User: The target is a STAS domain-containing protein from Streptomyces, and the binder is a nanobody.

Target: METTEPHVLRLPPSVGPADLPRLRTELTALMGRAGPGLPLVCDAADLARPTLAAVDALARLRLTAGRHGRTLVVSGAPPELRALLALTGLTALLGGPPPDTGPTP

Starting nanobody: QVQLQESGGGLVQAGGSLRLSCAASGFTFSELSFGWYRQAPGKEREFVAAILWTGSTFYADSVKGRFTISRDNAKNTVYLQMNSLKPEDTAVYYCAANDNVGGIDNLYWGQGTQVTVSS

This is the structural model for those sequences.
Amino acid sequence: METTEPHVLRLPPSVGPADLPRLRTELTALMGRAGPGLPLVCDAADLARPTLAAVDALARLRLTAGRHGRTLVVSGAPPELRALLALTGLTALLGGPPPDTGPTP
Amino acid sequence: QVQLQESGGGLVQAGGSLRLSCAASGFTFSELSFGWYRQAPGKEREFVAAILWTGSTFYADSVKGRFTISRDNAKNTVYLQMNSLKPEDTAVYYCAANDNVGGIDNLYWGQGTQVTVSS
């Protein structure tokens, strides 16, 4: 899938803290192009290895989208990234219902 | 339905070591991924370490080099070896599990075990 879709941000093969300013800029531009009713999508199919740095970047992008009233989801997440997102409390990025907001158990 | 029971917490002097255990039941252990979390009084729960069904491990920066997560599939148990403990490691430690096989992204939580590190 090409990155020409108005609501899709393609993640590079590796994502770290140094990438966050550029990714935020791209996300902001995407929000100006995408219809306001559509969720914004991070396409993670090219991510070579999930890391906690990549998870942190996704969490921060989700907050940025949320500040603009938009929903951010991740598509194409490899199985290990899916598990890591669940284990770090970011299951909502996988397109499910919002997670519990309080401390648990 | 996954059930988790933590153990091994207690009081330890700074610089000491503890090993926490998380016994899992009610599911095929080798298909689960696990995380350890901690929560100090008045603070938000924070991620400590994870081990995936593939064996890959991940650590928070605050514990990297001091803590080691491991799993023993024969005993259906996940461990957190905590070395060089500091007073700021004092917290209730929770085990959590994720079932990756059914495509379900839910977490199952244990009840927690207290770790107290005295100076």

How does this design sit?

Reply: It lies mainly against a helical stretch of the target, from Pro79 to Thr88. With both chains numbered sequentially, not by an antibody scheme, binder Leu52, Trp53 and Thr54 in CDR2 gather around target Glu80. Binder Tyr37, Ala50 and Asn98 meet target Leu87, while binder Asp105 forms a salt bridge with target Arg82. All structures and effects here are model predictions, untested by experiment.

User: What does p.Leu52Phe do in the binder's CDR2?

Reply: Predicted binding is greatly reduced. Leucine rests against target Glu80, whereas the mutant cannot be placed reliably on the target. A rigid aromatic ring may be too bulky here.

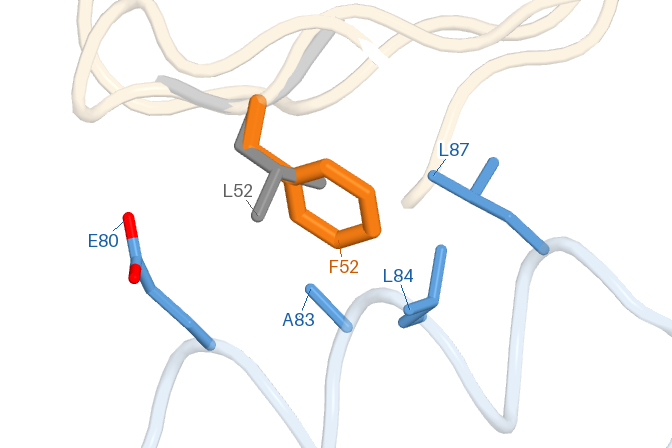
The p.Leu52Phe mutant is overlaid on the parent's pose, with the old side chain gray, the new one orange, and target Glu80, Ala83, Leu84 and Leu87 blue. Throughout, dashed lines are the polar contacts of just the one model drawn; the text goes by what most predictions agree on, which may be fewer bonds.

User: And p.Leu52Arg?

Reply: It is predicted to impair binding severely. Arginine could in principle pair with target Glu80, but no dependable pose emerges. The site probably suits leucine's nonpolar packing better than a long, charged side chain.

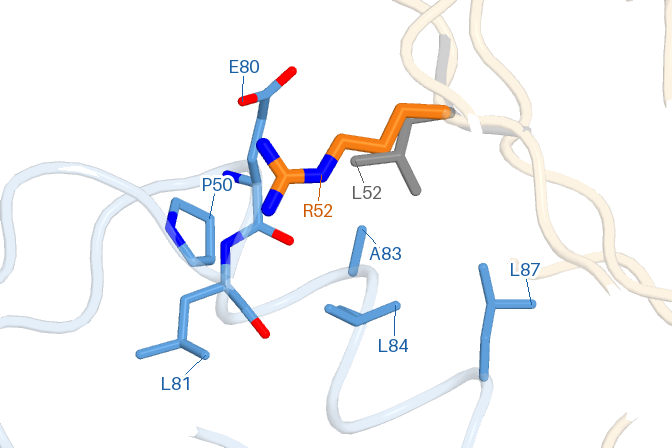
The p.Leu52Arg mutant is overlaid on the parent's pose near target Glu80, Ala83 and Leu84.

User: What about p.Ser33Ala in CDR1?

Reply: Predicted binding is improved, making this mutant the parent for subsequent edits. Both residues only graze target Ala83 and Leu87, but dropping the hydroxyl may suit those nonpolar neighbors. Elsewhere, binder Gly103 gains a backbone hydrogen bond to target Arg82, and binder Asp105 settles against target Ala86.

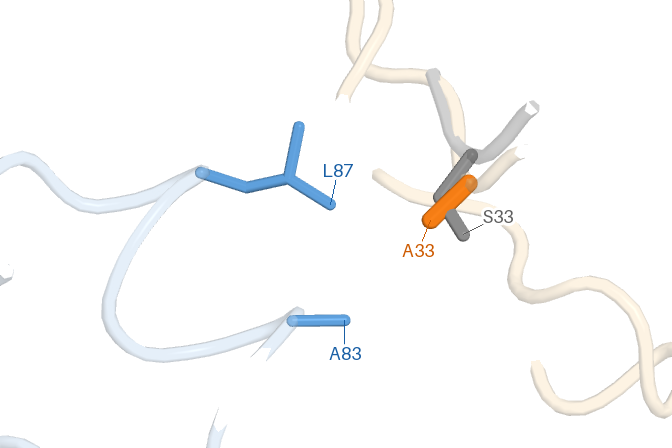
The p.Ser33Ala edit is shown with target Ala83 and Leu87.

User: How does p.Leu107His in CDR3 fare?

Reply: It is predicted to diminish binding. Leucine lightly brushes target Ala86, Leu87 and Asp100; with histidine, the binder's placement becomes uncertain. Such faint contacts do not readily explain the loss.

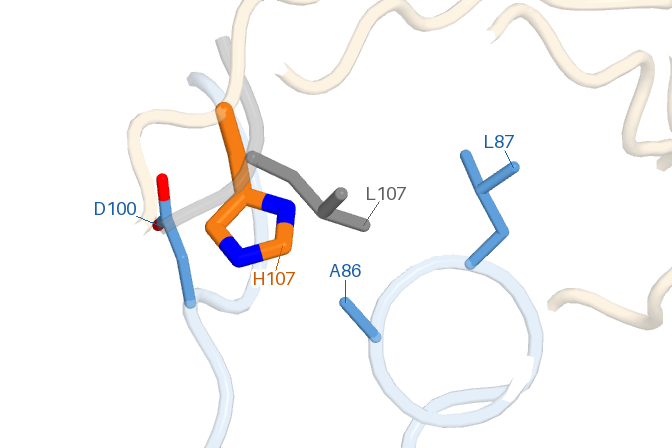
The p.Leu107His edit appears with target Ala86, Leu87 and Asp100.

User: And p.Asn98Tyr, in the same loop?

Reply: This edit is predicted to boost binding and is carried forward. Asparagine contacts target Ala86 and Leu87, while tyrosine also reaches Arg82 and Ala83, so covering more of the helix probably helps. Binder Tyr37 gains a hydrogen bond to the target's Thr88 backbone, although the contacts recently gained by binder Gly103 and Asp105 disappear.

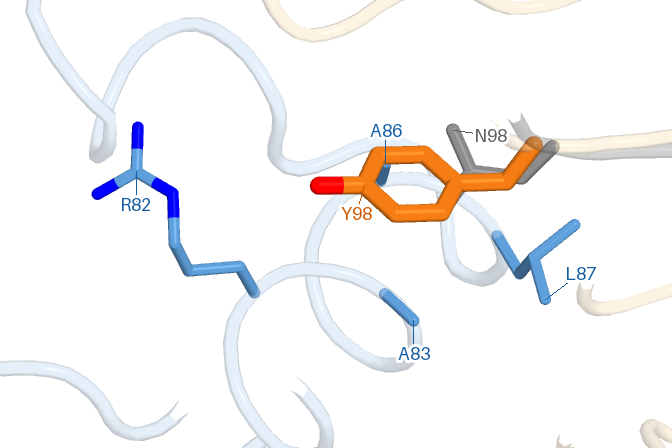
The p.Asn98Tyr edit is shown with target Arg82, Ala83, Ala86 and Leu87.

User: What happens with p.Asp105Trp in CDR3?

Reply: Predicted binding is sharply reduced. Tryptophan keeps contact with target Leu94 and adds Thr91, but gives up the salt bridge to Arg82. The bond from binder Tyr37 to target Thr88 also goes, as does binder Leu107's packing against target Ala86. The added surface apparently cannot compensate.

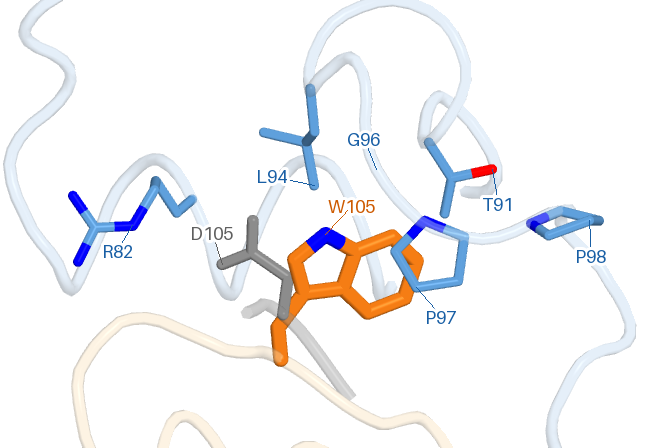
The p.Asp105Trp edit appears with target Arg82, Thr91 and Leu94.

User: What about p.Leu52Ile?

Reply: It is predicted to impair binding. Isoleucine still lies against target Glu80, but binder Thr54 loses its packing there. Branching closer to the backbone may disturb the loop's fit.

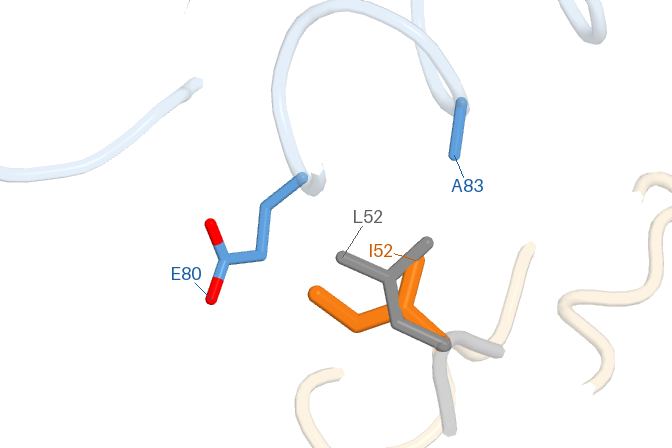
The p.Leu52Ile edit is shown with target Glu80 and Ala83.

User: And p.Gly35Asp in CDR1?

Reply: Predicted binding is greatly reduced. Glycine just reaches target Leu87, and the mutant has no reliable placement. Aspartate probably brings unwelcome bulk and charge beside that hydrophobic residue.

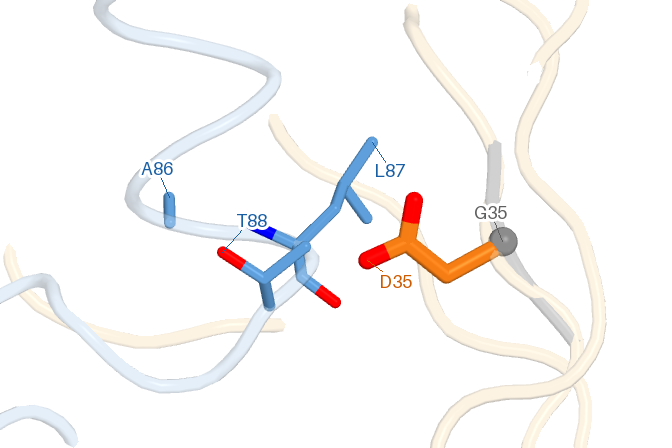
The p.Gly35Asp mutant is overlaid on the parent's pose near target Ala86, Leu87 and Thr88.

User: How does p.Asp105Tyr compare with the parent?

Reply: It is predicted to diminish binding. Tyrosine lies against target Thr91 and Leu94 and hydrogen-bonds to the target's Gly96 backbone. That seems a poor exchange for the salt bridge to target Arg82 and binder Tyr37's bond to target Thr88, both lost.

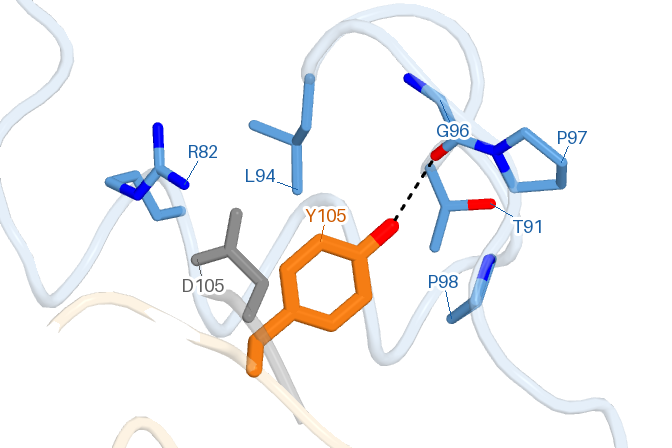
The p.Asp105Tyr edit appears with target Arg82, Thr91, Leu94 and Gly96.

User: What does p.Leu32Ala do in CDR1?

Reply: Predicted binding is essentially unchanged, so the parent stays. Neither residue holds a consistent target contact. Binder Thr54 loses its packing against target Glu80, suggesting that this contact alone matters little.

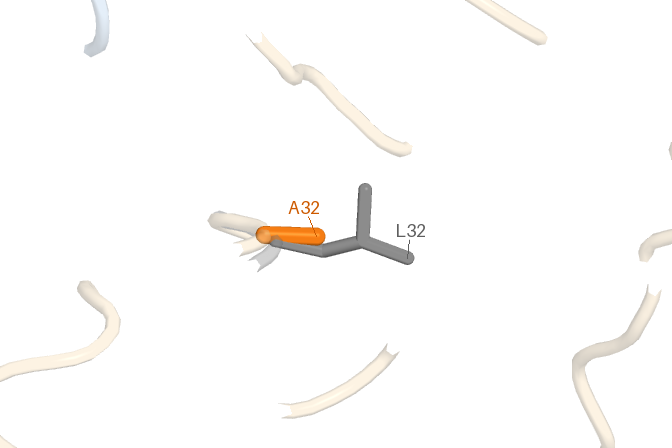
The p.Leu32Ala edit has no target residue near enough to draw.

User: And nearby p.Phe34Leu?

Reply: It leaves predicted binding about the same and is not kept. Both side chains only skim target Leu87, so the ring seems to contribute little to the interface.

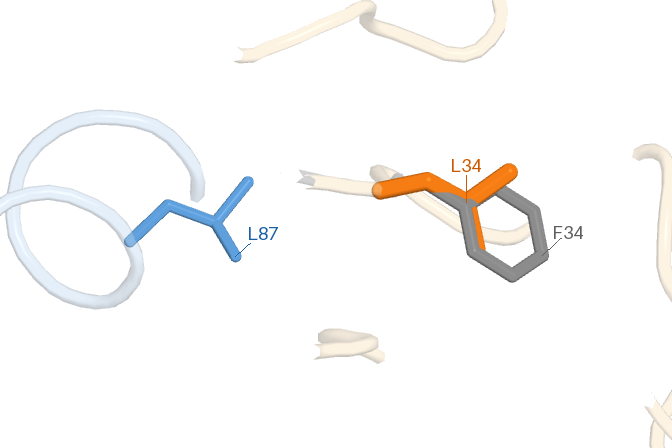
The p.Phe34Leu edit is shown with target Leu87.

User: What about p.Ser56Arg in CDR2?

Reply: It is predicted to improve binding, and this mutant becomes the parent. Serine has no lasting target contact, whereas arginine forms a salt bridge with target Glu80, hydrogen-bonds to the target's Pro50 backbone and lies against target Arg49. These gains apparently outweigh the like charge of Arg49 and the lost packing of binder Thr54 and Leu107.

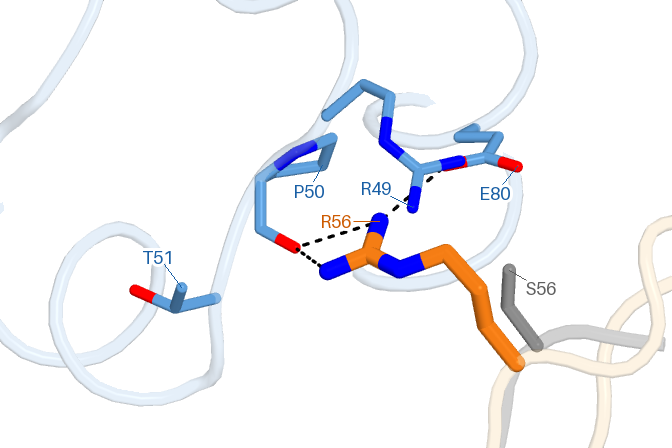
The p.Ser56Arg edit appears with target Arg49, Pro50, Thr51 and Glu80.

User: How does p.Gly35Arg fare?

Reply: Predicted binding is reduced. Unlike glycine, arginine presses against target Leu87 and hydrogen-bonds to its backbone, but binder Tyr37 loses those same interactions. The new side chain seems to displace a useful neighbor.

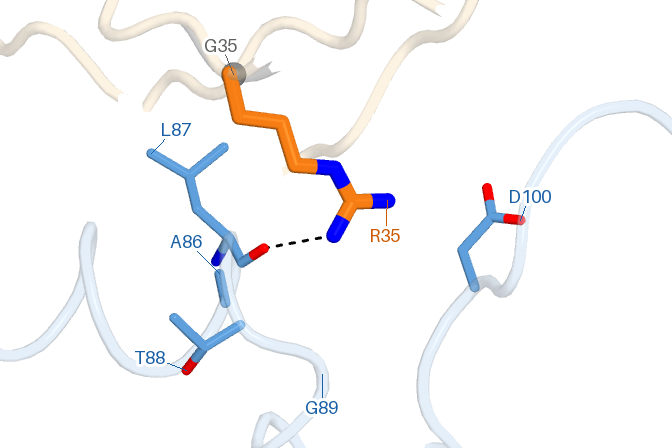
The p.Gly35Arg edit is shown with target Ala86, Leu87 and Thr88.

User: And p.Asp105Gly?

Reply: This edit is predicted to impair binding. Glycine loses the salt bridge to target Arg82, and a new hydrogen bond from binder Asn100 to that arginine apparently falls short. Since small and large replacements both suffer, the missing charge is the likely common cause.

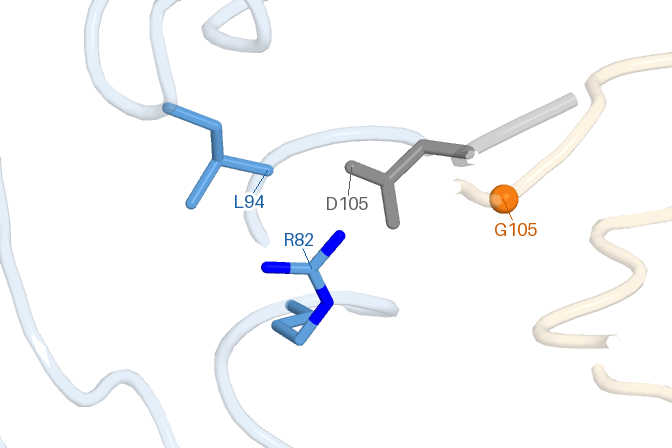
The p.Asp105Gly edit appears with target Arg82 and Leu94.

User: What happens with p.Ala50Val in CDR2?

Reply: Predicted binding is effectively unchanged, so alanine stays. It only grazes target Leu87, while valine nestles against target Leu84 and Leu87. Binder Tyr37, Phe47 and Leu107 also gain contacts with target Gly89, Leu52 and Ala86, respectively. The contacts do not explain why no benefit follows.

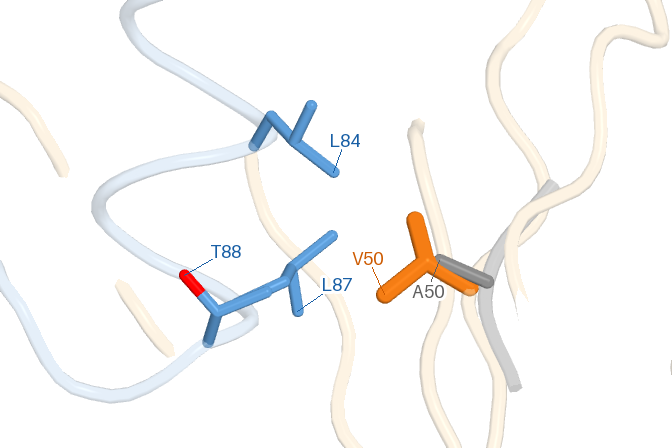
The p.Ala50Val edit is shown with target Leu84, Leu87 and Thr88.

User: What about p.Phe34Ile?

Reply: Predicted binding holds level, and the parent is retained. Isoleucine, like phenylalanine and leucine, makes only glancing contact with target Leu87, suggesting tolerance for different hydrophobic shapes.

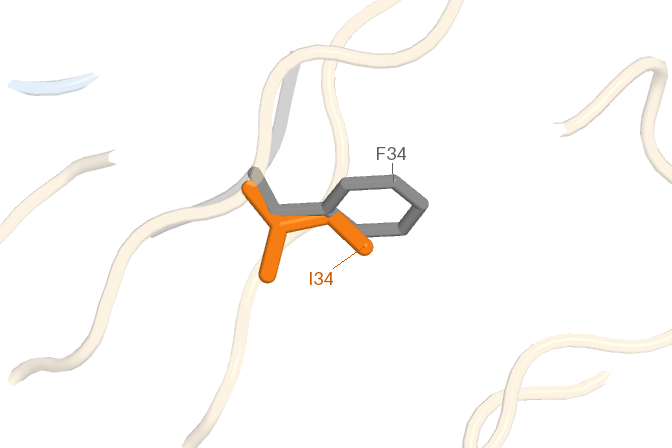
The p.Phe34Ile edit appears with no target residue close enough to draw.

User: And p.Leu52Met?

Reply: It leaves predicted binding roughly unchanged and is not adopted. Methionine keeps the contact with target Glu80 and adds Ala83 and Leu84, while binder Leu107 regains target Ala86. Its flexible, nonpolar chain probably fits where the other replacements struggle.

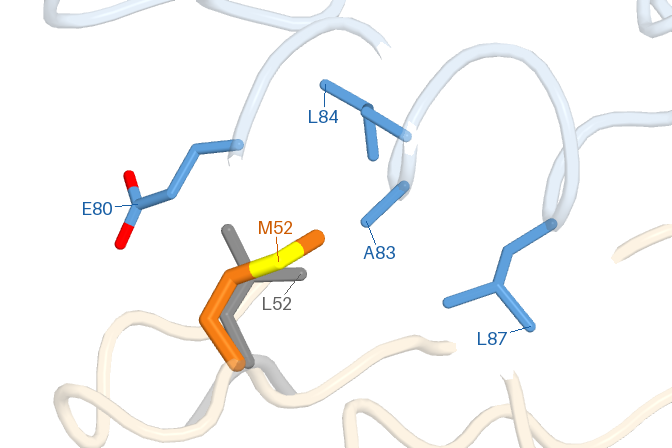
The p.Leu52Met edit is shown with target Glu80, Ala83, Leu84 and Leu87.

User: Which design ranks best overall?

Reply: The mutant p.Ser33Ala + p.Ser56Arg + p.Asn98Tyr, whose predicted binding is greatly improved over the start and whose interface is confidently modelled.

Its sequence: QVQLQESGGGLVQAGGSLRLSCAASGFTFSELAFGWYRQAPGKEREFVAAILWTGRTFYADSVKGRFTISRDNAKNTVYLQMNSLKPEDTAVYYCAAYDNVGGIDNLYWGQGTQVTVSS

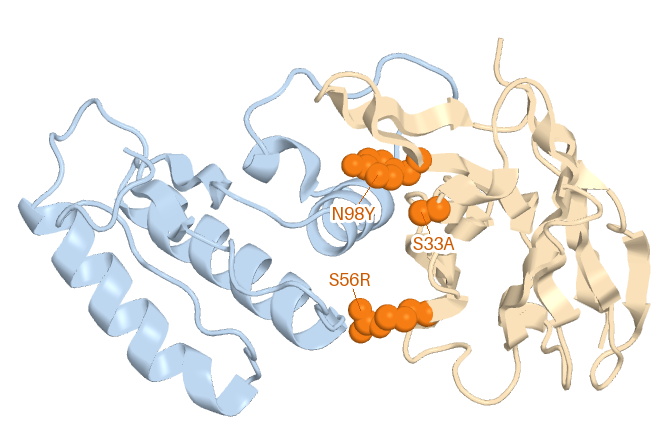
The whole complex shows the target in pale blue and the binder in pale orange, with side chains that differ from the start as orange spheres.

User: What does this target want from a binder?

Reply: The predictions favor aromatic and nonpolar cover for its helix, flanked by complementary charges. Binder Tyr98 spans target Arg82, Ala83, Ala86 and Leu87, while binder Tyr37, Phe47, Trp53 and Phe58 meet target Leu87, Thr88, Pro79 and Leu84, respectively. Binder Arg56 pairs with target Glu80, which also hydrogen-bonds to binder Thr54, and binder Asp105 pairs with target Arg82. The nanobody's framework residues Arg45, Tyr94 and Trp109 add packing around target Pro103.

Within the binder, the predictions prefer alanine over serine at 33, glycine at 35, leucine or methionine at 52, and leucine over histidine at 107. Positions 32, 34 and 50 tolerate the nonpolar swaps tried. They disfavor charged bulk at 35, phenylalanine, arginine or isoleucine at 52, and giving up the acid at 105, even for extra contacts.